User: The target is pig large ribosomal subunit protein uL29, and the binder is an antibody Fv. Where do they meet?

Target sequence: MAKIKARDLRGKKKEELLKQLEDLKVELSQLRVAKVTGGAASKLSKIRVVRKSIARVLTVINQTQKENLRKFYKGKKYKPLDLRPKKTRAMRRRLNKHEENLKTKKQQRKERLYPLRKFAVKA

Starting design: VH: EVQLVQSGAEVKKPGSSVKVSCKASGGNFSDDIISWVRQAPGQGLEWMGVIDPLYSATNYAQKFQGRVTITADESTSTAYMELSSLRSEDTAVYYCARLYETDTGGYIDYWGQGTLVTVSS VL: NFMLTQPHSVSESPGKTVTISCTRSSGSIGDHYVQWYQQRPGSAPTTVIYEHSKRMSGVPDRFSGSIDSSSNSASLTISGLKTEDEADYYCQSGDDVIDARVFGGGTKLTVL

Backbone model:
């Protein structure tokens, strides 16, 4: 059985993906029963391939679902938590681009009065 | 810890059917593969069949093919074994058991208490 | 199909060692994992050895399992024999051609 690649799945409709997922689960169930009954080594590699294929189909389904929800929530202020960018705790607490670029009125006055010179000194 | 509790003893006439239940607790029933094994009085163990409750995939010993039906109900965590066209030689204790799946096969790690089925006229 | 042949009975004195054999009639014993089950009178079986030689949790290390490719057999060895070991013992293996689980005929162990 050939490996299923994620790129081959992304062009498919959700109904087609769900059908493929069910077919893979039925196949996995049949392979598991055969393995525990007879213990054939040839079934072990096939089980591994089918499990990986199931994981790939689930990943594509989740990616497609998030993509569709992002289109629905495009431009809206409040998004469900699972649509917001996943960041570490440290990343979430960093100053955003606007906050990093904020300058006090003191800093603005200092920079206006004492601009930085690009070629201040030539030897 | 997994527990398997089976239905009570039954007395049946030849030609009838019996359905033995096996209720699982303490595990995830959908992930567990259930096997059925019987033992006639004074005799050894005999494998009957197996089910994966997730998608009801089954495998039956050739001796019982056509007479045995193994089913599962995920909502009640219960497996069933039905044996039809009963004969006197079907008198036995019937066990359900959990097959623990390994990388290379499976082995029984938990047994039910057994259900005596007596077939007599 | 294949068969697993065990002696009908074995006996030995407390403190001694007993070995119960399990001979496979066709196919290689090494290609199909062997399990061993203990059944005391009036009780359901319990698993003592799985995958040829691995002990189930709670099983004393005086129980051991092995296989021998030259005789195409598996063995359950019980050392330091105790009266509580008196039981029926079954080996079990599988067959991936017919997808079947097969039990040996059982061995009654008597501890005199």
């Amino acid at each position: 059985m050939a490996k299923i690649k994620a790129r081959d799945l992304r062009g498919k409709k959700k109904e087609e993906l769900l059908k493929q997922l069910e077919d893979l689960k039925v196949e996995l169930s049949q392979l598991r029963v055969a393995k525990v009954t007879g213990g054939a080594a040839s079934k072990l590699s096939k089980i591994r391939v089918v499990r990986k294929s199931i994981a790939r189909v689930l990943t594509v389904i989740n990616q497609t679902q998030k993509e569709n929800l992002r289109k629905f929530y495009k431009g809206k202020k409040y998004k469900p938590l699972d649509l917001r960018p996943k960041k570490t705790r440290a990343m979430r607490r960093r100053l955003n681009k606007h906050e990093e670029n904020l300058k006090t009125k003191k800093q603005q006055r200092k920079e206006r009065l004492y601009p930085l010179r690009k070629f201040a000194v030539k030897a | 810890e997994v527990q398997l509790v089976q239905s009570g003893a039954e007395v049946k006439k030849p030609g009838s059917s019996v359905k033995v239940s096996c209720k699982a607790s303490g595990g995830n029933f959908s992930d567990d593969i259930i096997s059925w094994v019987r033992q006639a009085p004074g005799q050894g163990l005999e494998w009957m069949g197996v089910i994966d409750p997730l998608y009801s995939a089954t495998n039956y010993a050739q001796k019982f093919q056509g007479r045995v039906t193994i089913t599962a109900d995920e909502s009640t965590s219960t497996a069933y074994m039905e044996l039809s066209s009963l004969r006197s030689e079907d008198t036995a204790v019937y066990y359900c058991a959990r097959l623990y799946e390994t990388d290379t096969g499976g082995y029984i790690d938990y047994w039910g208490q057994g259900t005596l089925v007596t077939v007599s006229s | 199909n294949f068969m697993l042949t065990q002696p009908h009975s074995v006996s030995e004195s407390p403190g001694k060692t007993v070995t119960i054999s399990c001979t496979r009639s066709s196919g290689s014993i090494g290609d199909h994992y062997v399990q061993w089950y203990q059944q005391r009178p009036g009780s359901a079986p319990t698993t003592v050895i799985y995958e040829h030689s691995k002990r189930m949790s709670g099983v004393p290390d005086r129980f051991s399992g092995s296989i021998d490719s030259s005789s195409n057999s598996a063995s359950l060895t019980i050392s330091g024999l105790k009266t509580e070991d008196e039981a029926d013992y079954y080996c079990q293996s599988g067959d991936d051609v017919i997808d079947a689980r097969v039990f040996g005929g059982g061995t009654k162990l008597t501890v005199l």

Reply: The site is mainly a target helix running from Glu22 through Gly38, plus the short loop and helix that follow. Nothing here comes from an assay: a model predicts all structures and effects on binding.

Numbering is sequential along each chain, not an antibody scheme. Binder residues are marked heavy or light, and unmarked residues are the target's. Each step modifies the incumbent, the best design so far, and its substitutions carry forward only if the variant replaces it.

User: What happens with heavy Gly105 to Trp, light Gly94 to Thr and light Arg101 to Asn?

Reply: Predicted binding is essentially unchanged. Heavy Trp105 reaches Gly39, and light Thr94 hydrogen-bonds to the Gly38 backbone, but the bond from light Arg101 to the Val36 backbone is lost. The gains and loss may cancel.

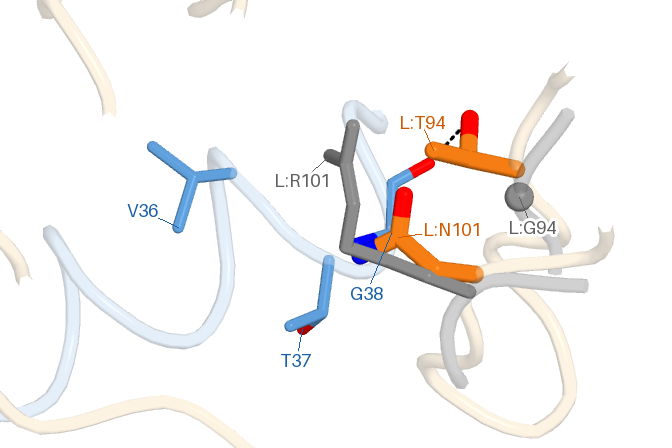
Light Gly94 to Thr and light Arg101 to Asn, with old side chains gray, new ones orange, and target Val36, Thr37 and Gly38 blue. Only one of the repeated predictions is pictured each time, with dashes for its possible hydrogen bonds; the text goes by what most predictions agree on, which may be fewer bonds.

User: And heavy Ile33 to Tyr, heavy Glu101 to Asp and light Asp95 to His?

Reply: This ranks about level with the incumbent. Heavy Tyr33 adds a hydrogen bond to Arg32, and the shorter heavy Asp101 keeps salt bridges to Arg32 and Lys35. However, heavy Asp31 and heavy Asp52 lose their bonds to Arg32, perhaps offsetting the gain.

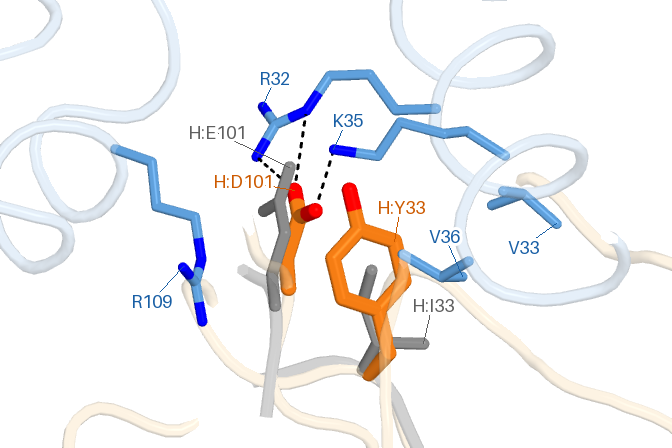
Heavy Glu101 to Asp and heavy Ile33 to Tyr near Arg32, Lys35 and Val36, with the old binder overlaid on the new pose.

User: What about heavy Tyr55 to Trp, heavy Thr102 to Tyr and heavy Gly106 to Met?

Reply: The predicted effect is strongly negative. In the incumbent, heavy Tyr55 rests against Glu22, Lys25 and Val26, and heavy Thr102 makes a backbone hydrogen bond to Lys35. The variant has no reliable placement, so crowding by three larger side chains is only a guess.

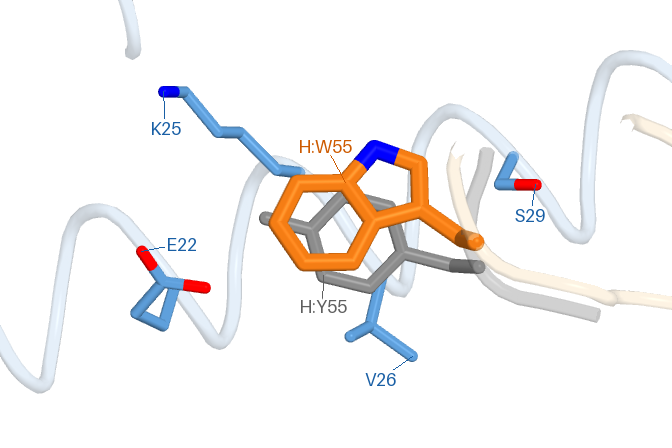
Heavy Tyr55 to Trp, shown with Glu22, Lys25, Val26 and Ser29.

User: How do heavy Val50 to Asn, heavy Thr58 to Leu and light Asp99 to Lys fare?

Reply: The modelled interaction stays about as strong. Heavy Asn50 hydrogen-bonds to Thr37, which the valine only grazes, and light Asp96 gains a salt bridge to Lys43. In exchange, heavy Trp47 leaves Thr37 and heavy Tyr55 leaves Glu22.

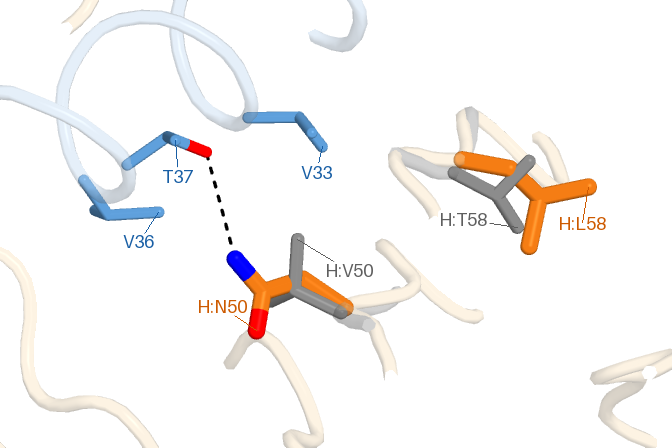
Heavy Val50 to Asn and heavy Thr58 to Leu, with Val33, Val36 and Thr37.

User: What of heavy Asp52 to Tyr, heavy Thr58 to Val and heavy Asp103 to Tyr?

Reply: Predicted binding is reduced. The step removes two acids, including heavy Asp52, which bonds to Ser29 and Arg32. The new pose is too uncertain for its contacts to explain the drop.

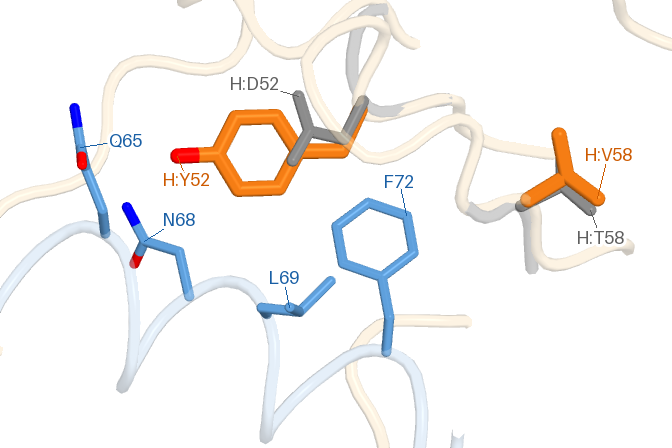
Heavy Asp52 to Tyr and heavy Thr58 to Val, with Gln65, Asn68, Leu69 and Phe72 drawn and the old binder overlaid on the new pose.

User: And heavy Thr58 to Phe with light Asp95 to Thr?

Reply: The pair is inferior by the score. Heavy Phe58 loses a marginal contact with Val33, while light Thr95 remains peripheral. Heavy Tyr55 loses its hydrogen bond to Glu22, but that also happens in neutral steps, so the cause is unclear.

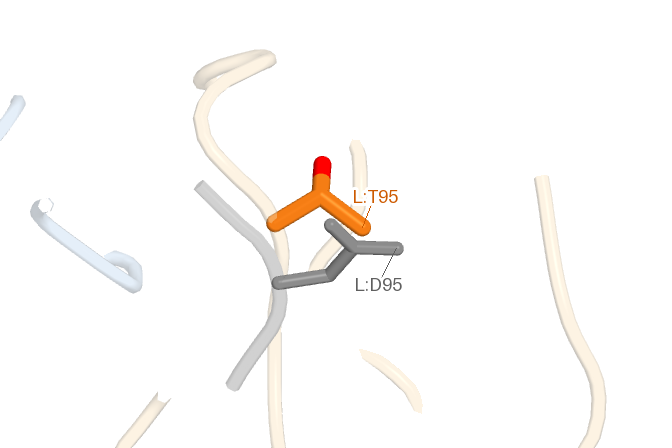
Light Asp95 to Thr, with no target residue near enough to draw.

User: What follows from heavy Asp31 to Trp, heavy Asp103 to Tyr and light Asp99 to Tyr?

Reply: The variant ranks far lower. Heavy Asp31 originally makes a backbone hydrogen bond to Arg32, and the other two acids lie near Lys35 and Lys43. Trading them for bulky aromatics may suit this basic surface poorly, though no dependable pose emerges.

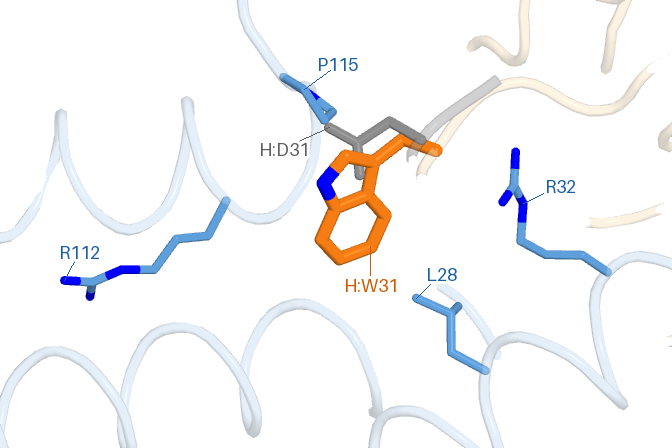
Heavy Asp31 to Trp, with Leu28, Arg32, Arg112 and Pro115 drawn and the old binder overlaid on the new pose.

User: How about heavy Asp52 to Leu, heavy Thr104 to Asp and light Arg101 to Phe?

Reply: Predicted binding is greatly improved, and this becomes the incumbent. Heavy Leu52 replaces polar bonds with packing against Ser29, Arg32 and Val33, while heavy Asp31 picks up a salt bridge to Arg32. Heavy Asp104 keeps the Leu44 contact and adds Ala41. Light Phe101 gives up the Val36 backbone bond but stays against Thr37. Nonpolar packing and less positive charge plausibly suit this basic helix with its exposed valines, but no single substitution can be credited.

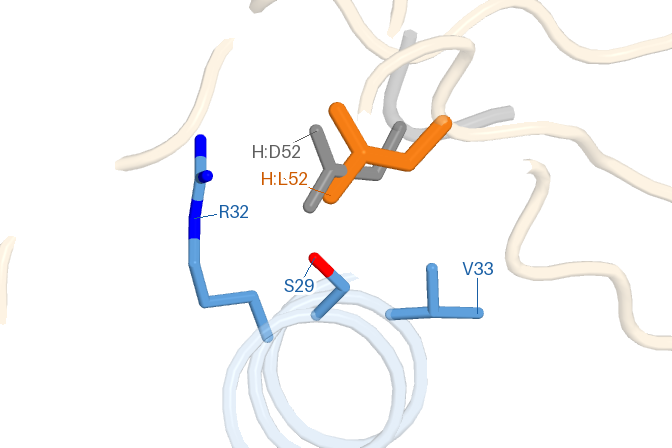
Heavy Asp52 to Leu beside Ser29, Arg32 and Val33.

User: What about heavy Ala57 to Val, light Gly94 to Asn and light Ala100 to Glu?

Reply: The predicted effect is roughly neutral, so the incumbent stays. Heavy Val57 extends to Val33, and light Asn94 hydrogen-bonds to the Thr37 backbone where glycine hardly makes contact. Extra contacts do not guarantee a higher rank.

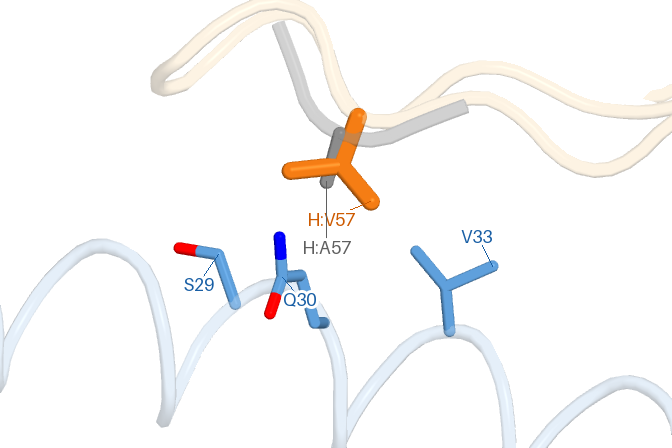
Heavy Ala57 to Val beside Ser29, Gln30 and Val33.

User: And heavy Ile33 to Phe, heavy Tyr55 to His and light Gly94 to Asn?

Reply: This ranks slightly higher and becomes the incumbent. Heavy Phe33 spreads across Arg32, Val33 and Val36, whereas isoleucine covers only Val36. Heavy His55 keeps the tyrosine's packing on Lys25 and Val26 and adds hydrogen bonds to Glu22 and Ser29. Light Asn94 again bonds to the Thr37 backbone. Any of the three may contribute.

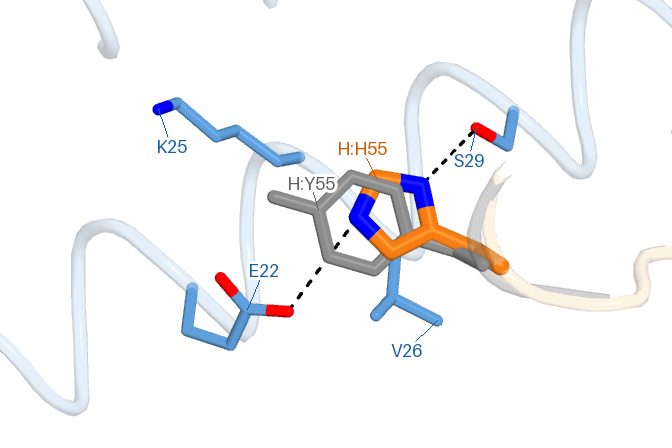
Heavy Tyr55 to His, with Glu22, Lys25, Val26 and Ser29.

User: What do heavy Asp103 to Glu, heavy Gly106 to Ala and light Asp99 to Pro do?

Reply: They leave predicted binding about unchanged. Light Pro99 forfeits the aspartate's salt bridge to Lys43 and backbone hydrogen bond to Thr37. Possibly compensating, heavy Ala106 settles against Val36 and heavy Glu103 gains a backbone hydrogen bond to Lys35.

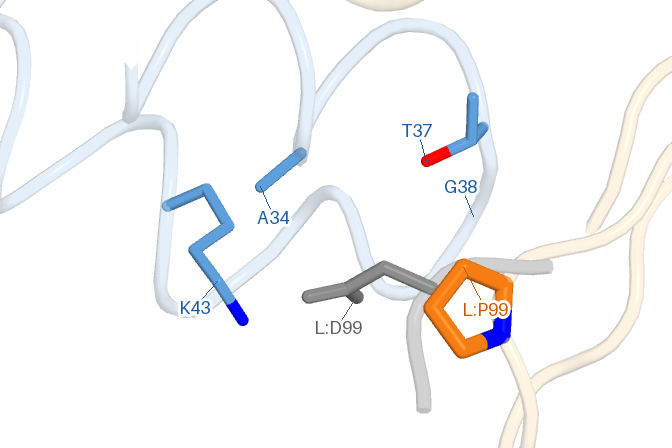
Light Asp99 to Pro, with Ala34, Thr37, Gly38 and Lys43.

User: And heavy Phe33 to Ile, light Asp99 to Pro and light Ala100 to Glu?

Reply: The modelled interaction gets weaker. Heavy Ile33 loses the ring's contacts with Arg32 and Val33, and light Pro99 again drops the Lys43 salt bridge. Both light substitutions appear separately in neutral steps, which points toward the lost ring without isolating it.

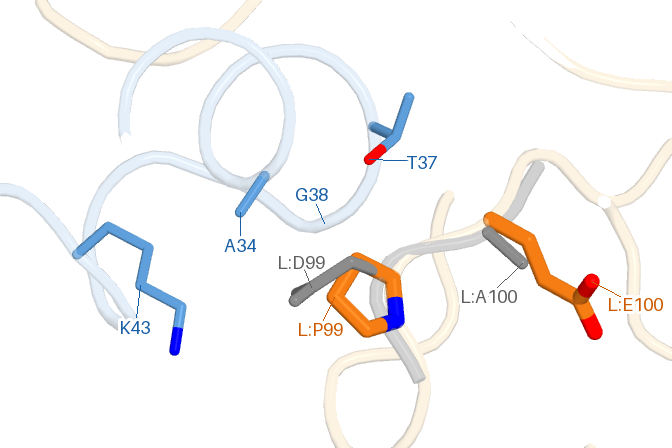
Light Asp99 to Pro and light Ala100 to Glu, with Ala34, Thr37, Gly38 and Lys43.

User: How do heavy Leu52 to Tyr, heavy Glu101 to Trp and light Asp99 to His compare?

Reply: Their predicted effect is negative. Heavy Tyr52 covers more of the helix, and light His99 finds new hydrogen bonds. However, the two replaced acids take with them salt bridges to Arg32, Lys35 and Lys43, which probably outweighs those gains.

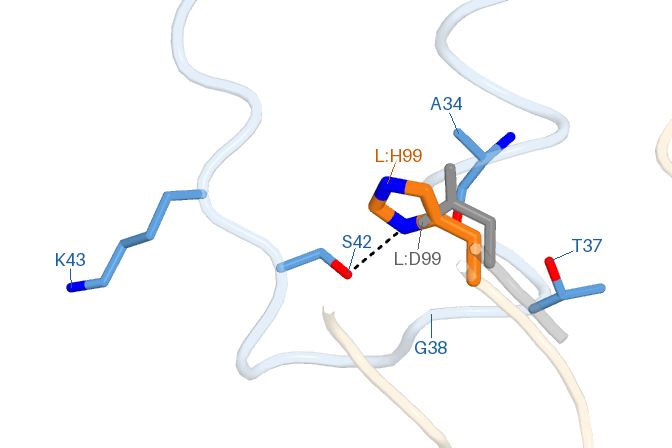
Light Asp99 to His, with Ala34, Thr37, Ser42 and Lys43.

User: What about heavy Gly105 to Glu with light Phe101 to Leu?

Reply: The pair is slightly superior by the score and carries forward. Light Leu101 packs against Thr37 as the ring does, while heavy Glu105 only brushes Lys35, Val36 and Gly39. The benefit may be indirect, since heavy Asn59 gains a hydrogen bond to Thr37 and light His32 gains one to the Gly38 backbone.

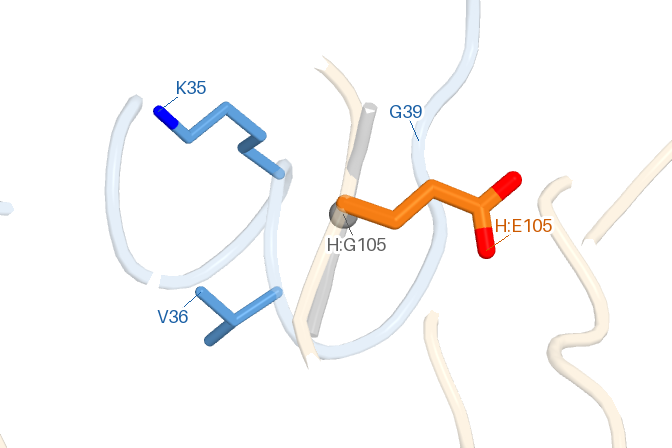
Heavy Gly105 to Glu near Lys35, Val36 and Gly39.

User: And heavy Glu105 to Asp, light Ala100 to Asp and light Leu101 to Ser?

Reply: This ranks lower than the incumbent. Light Ser101 scarcely reaches Thr37, light Asp100 loses the alanine's backbone bond to it, and heavy Val50 slips off it too. Heavy Asp105 stays marginal, so looser packing around Thr37 is a likely cause.

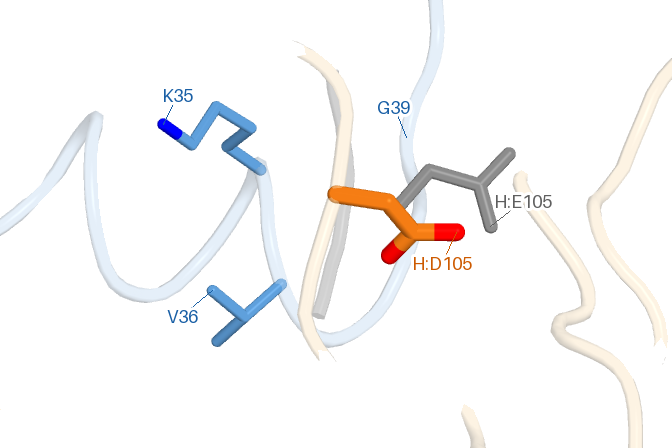
Heavy Glu105 to Asp, with Lys35, Val36 and Gly39.

User: Which design is best overall?

Reply: It is the incumbent that combines heavy Ile33 to Phe, heavy Asp52 to Leu, heavy Tyr55 to His, heavy Thr104 to Asp, heavy Gly105 to Glu, light Gly94 to Asn and light Arg101 to Leu. It ranks far higher than the start, and its interface is confidently predicted.

Final design: VH: EVQLVQSGAEVKKPGSSVKVSCKASGGNFSDDFISWVRQAPGQGLEWMGVILPLHSATNYAQKFQGRVTITADESTSTAYMELSSLRSEDTAVYYCARLYETDDEGYIDYWGQGTLVTVSS VL: NFMLTQPHSVSESPGKTVTISCTRSSGSIGDHYVQWYQQRPGSAPTTVIYEHSKRMSGVPDRFSGSIDSSSNSASLTISGLKTEDEADYYCQSNDDVIDALVFGGGTKLTVL

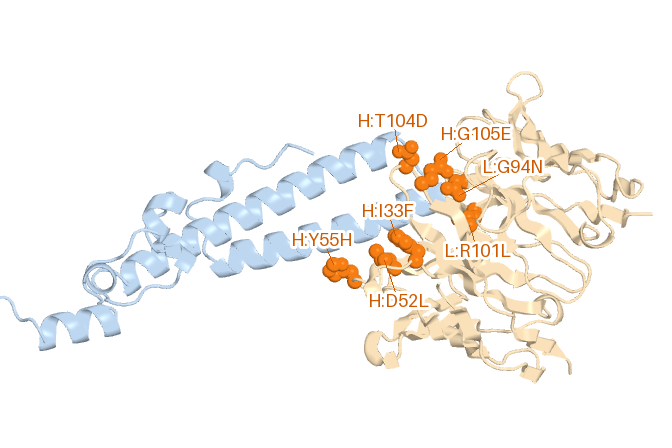
The whole final complex, with the target pale blue, the binder pale orange and side chains differing from the start as orange spheres.

User: What does this target want from a binder?

Reply: The predictions favor acids facing its basic residues: heavy Asp31 at Arg32, heavy Glu101 at Arg32 and Lys35, and light Asp99 at Lys43. Along the helix they favor nonpolar packing, with heavy Phe33 over Val33 and Val36, heavy Leu52 against Ser29, and heavy Trp47, heavy Val50 and light Leu101 around Thr37. Hydrogen-bonding side chains complete the interface: heavy His55 at Glu22 and Ser29, heavy Asn59 at Thr37, and light Asn94 and light His32 at the backbone where the helix ends.

Because substitutions come in groups, these individual roles are inferences. The predictions disfavor adding several bulky side chains at once, especially in place of acids, and loosening the packing around Thr37.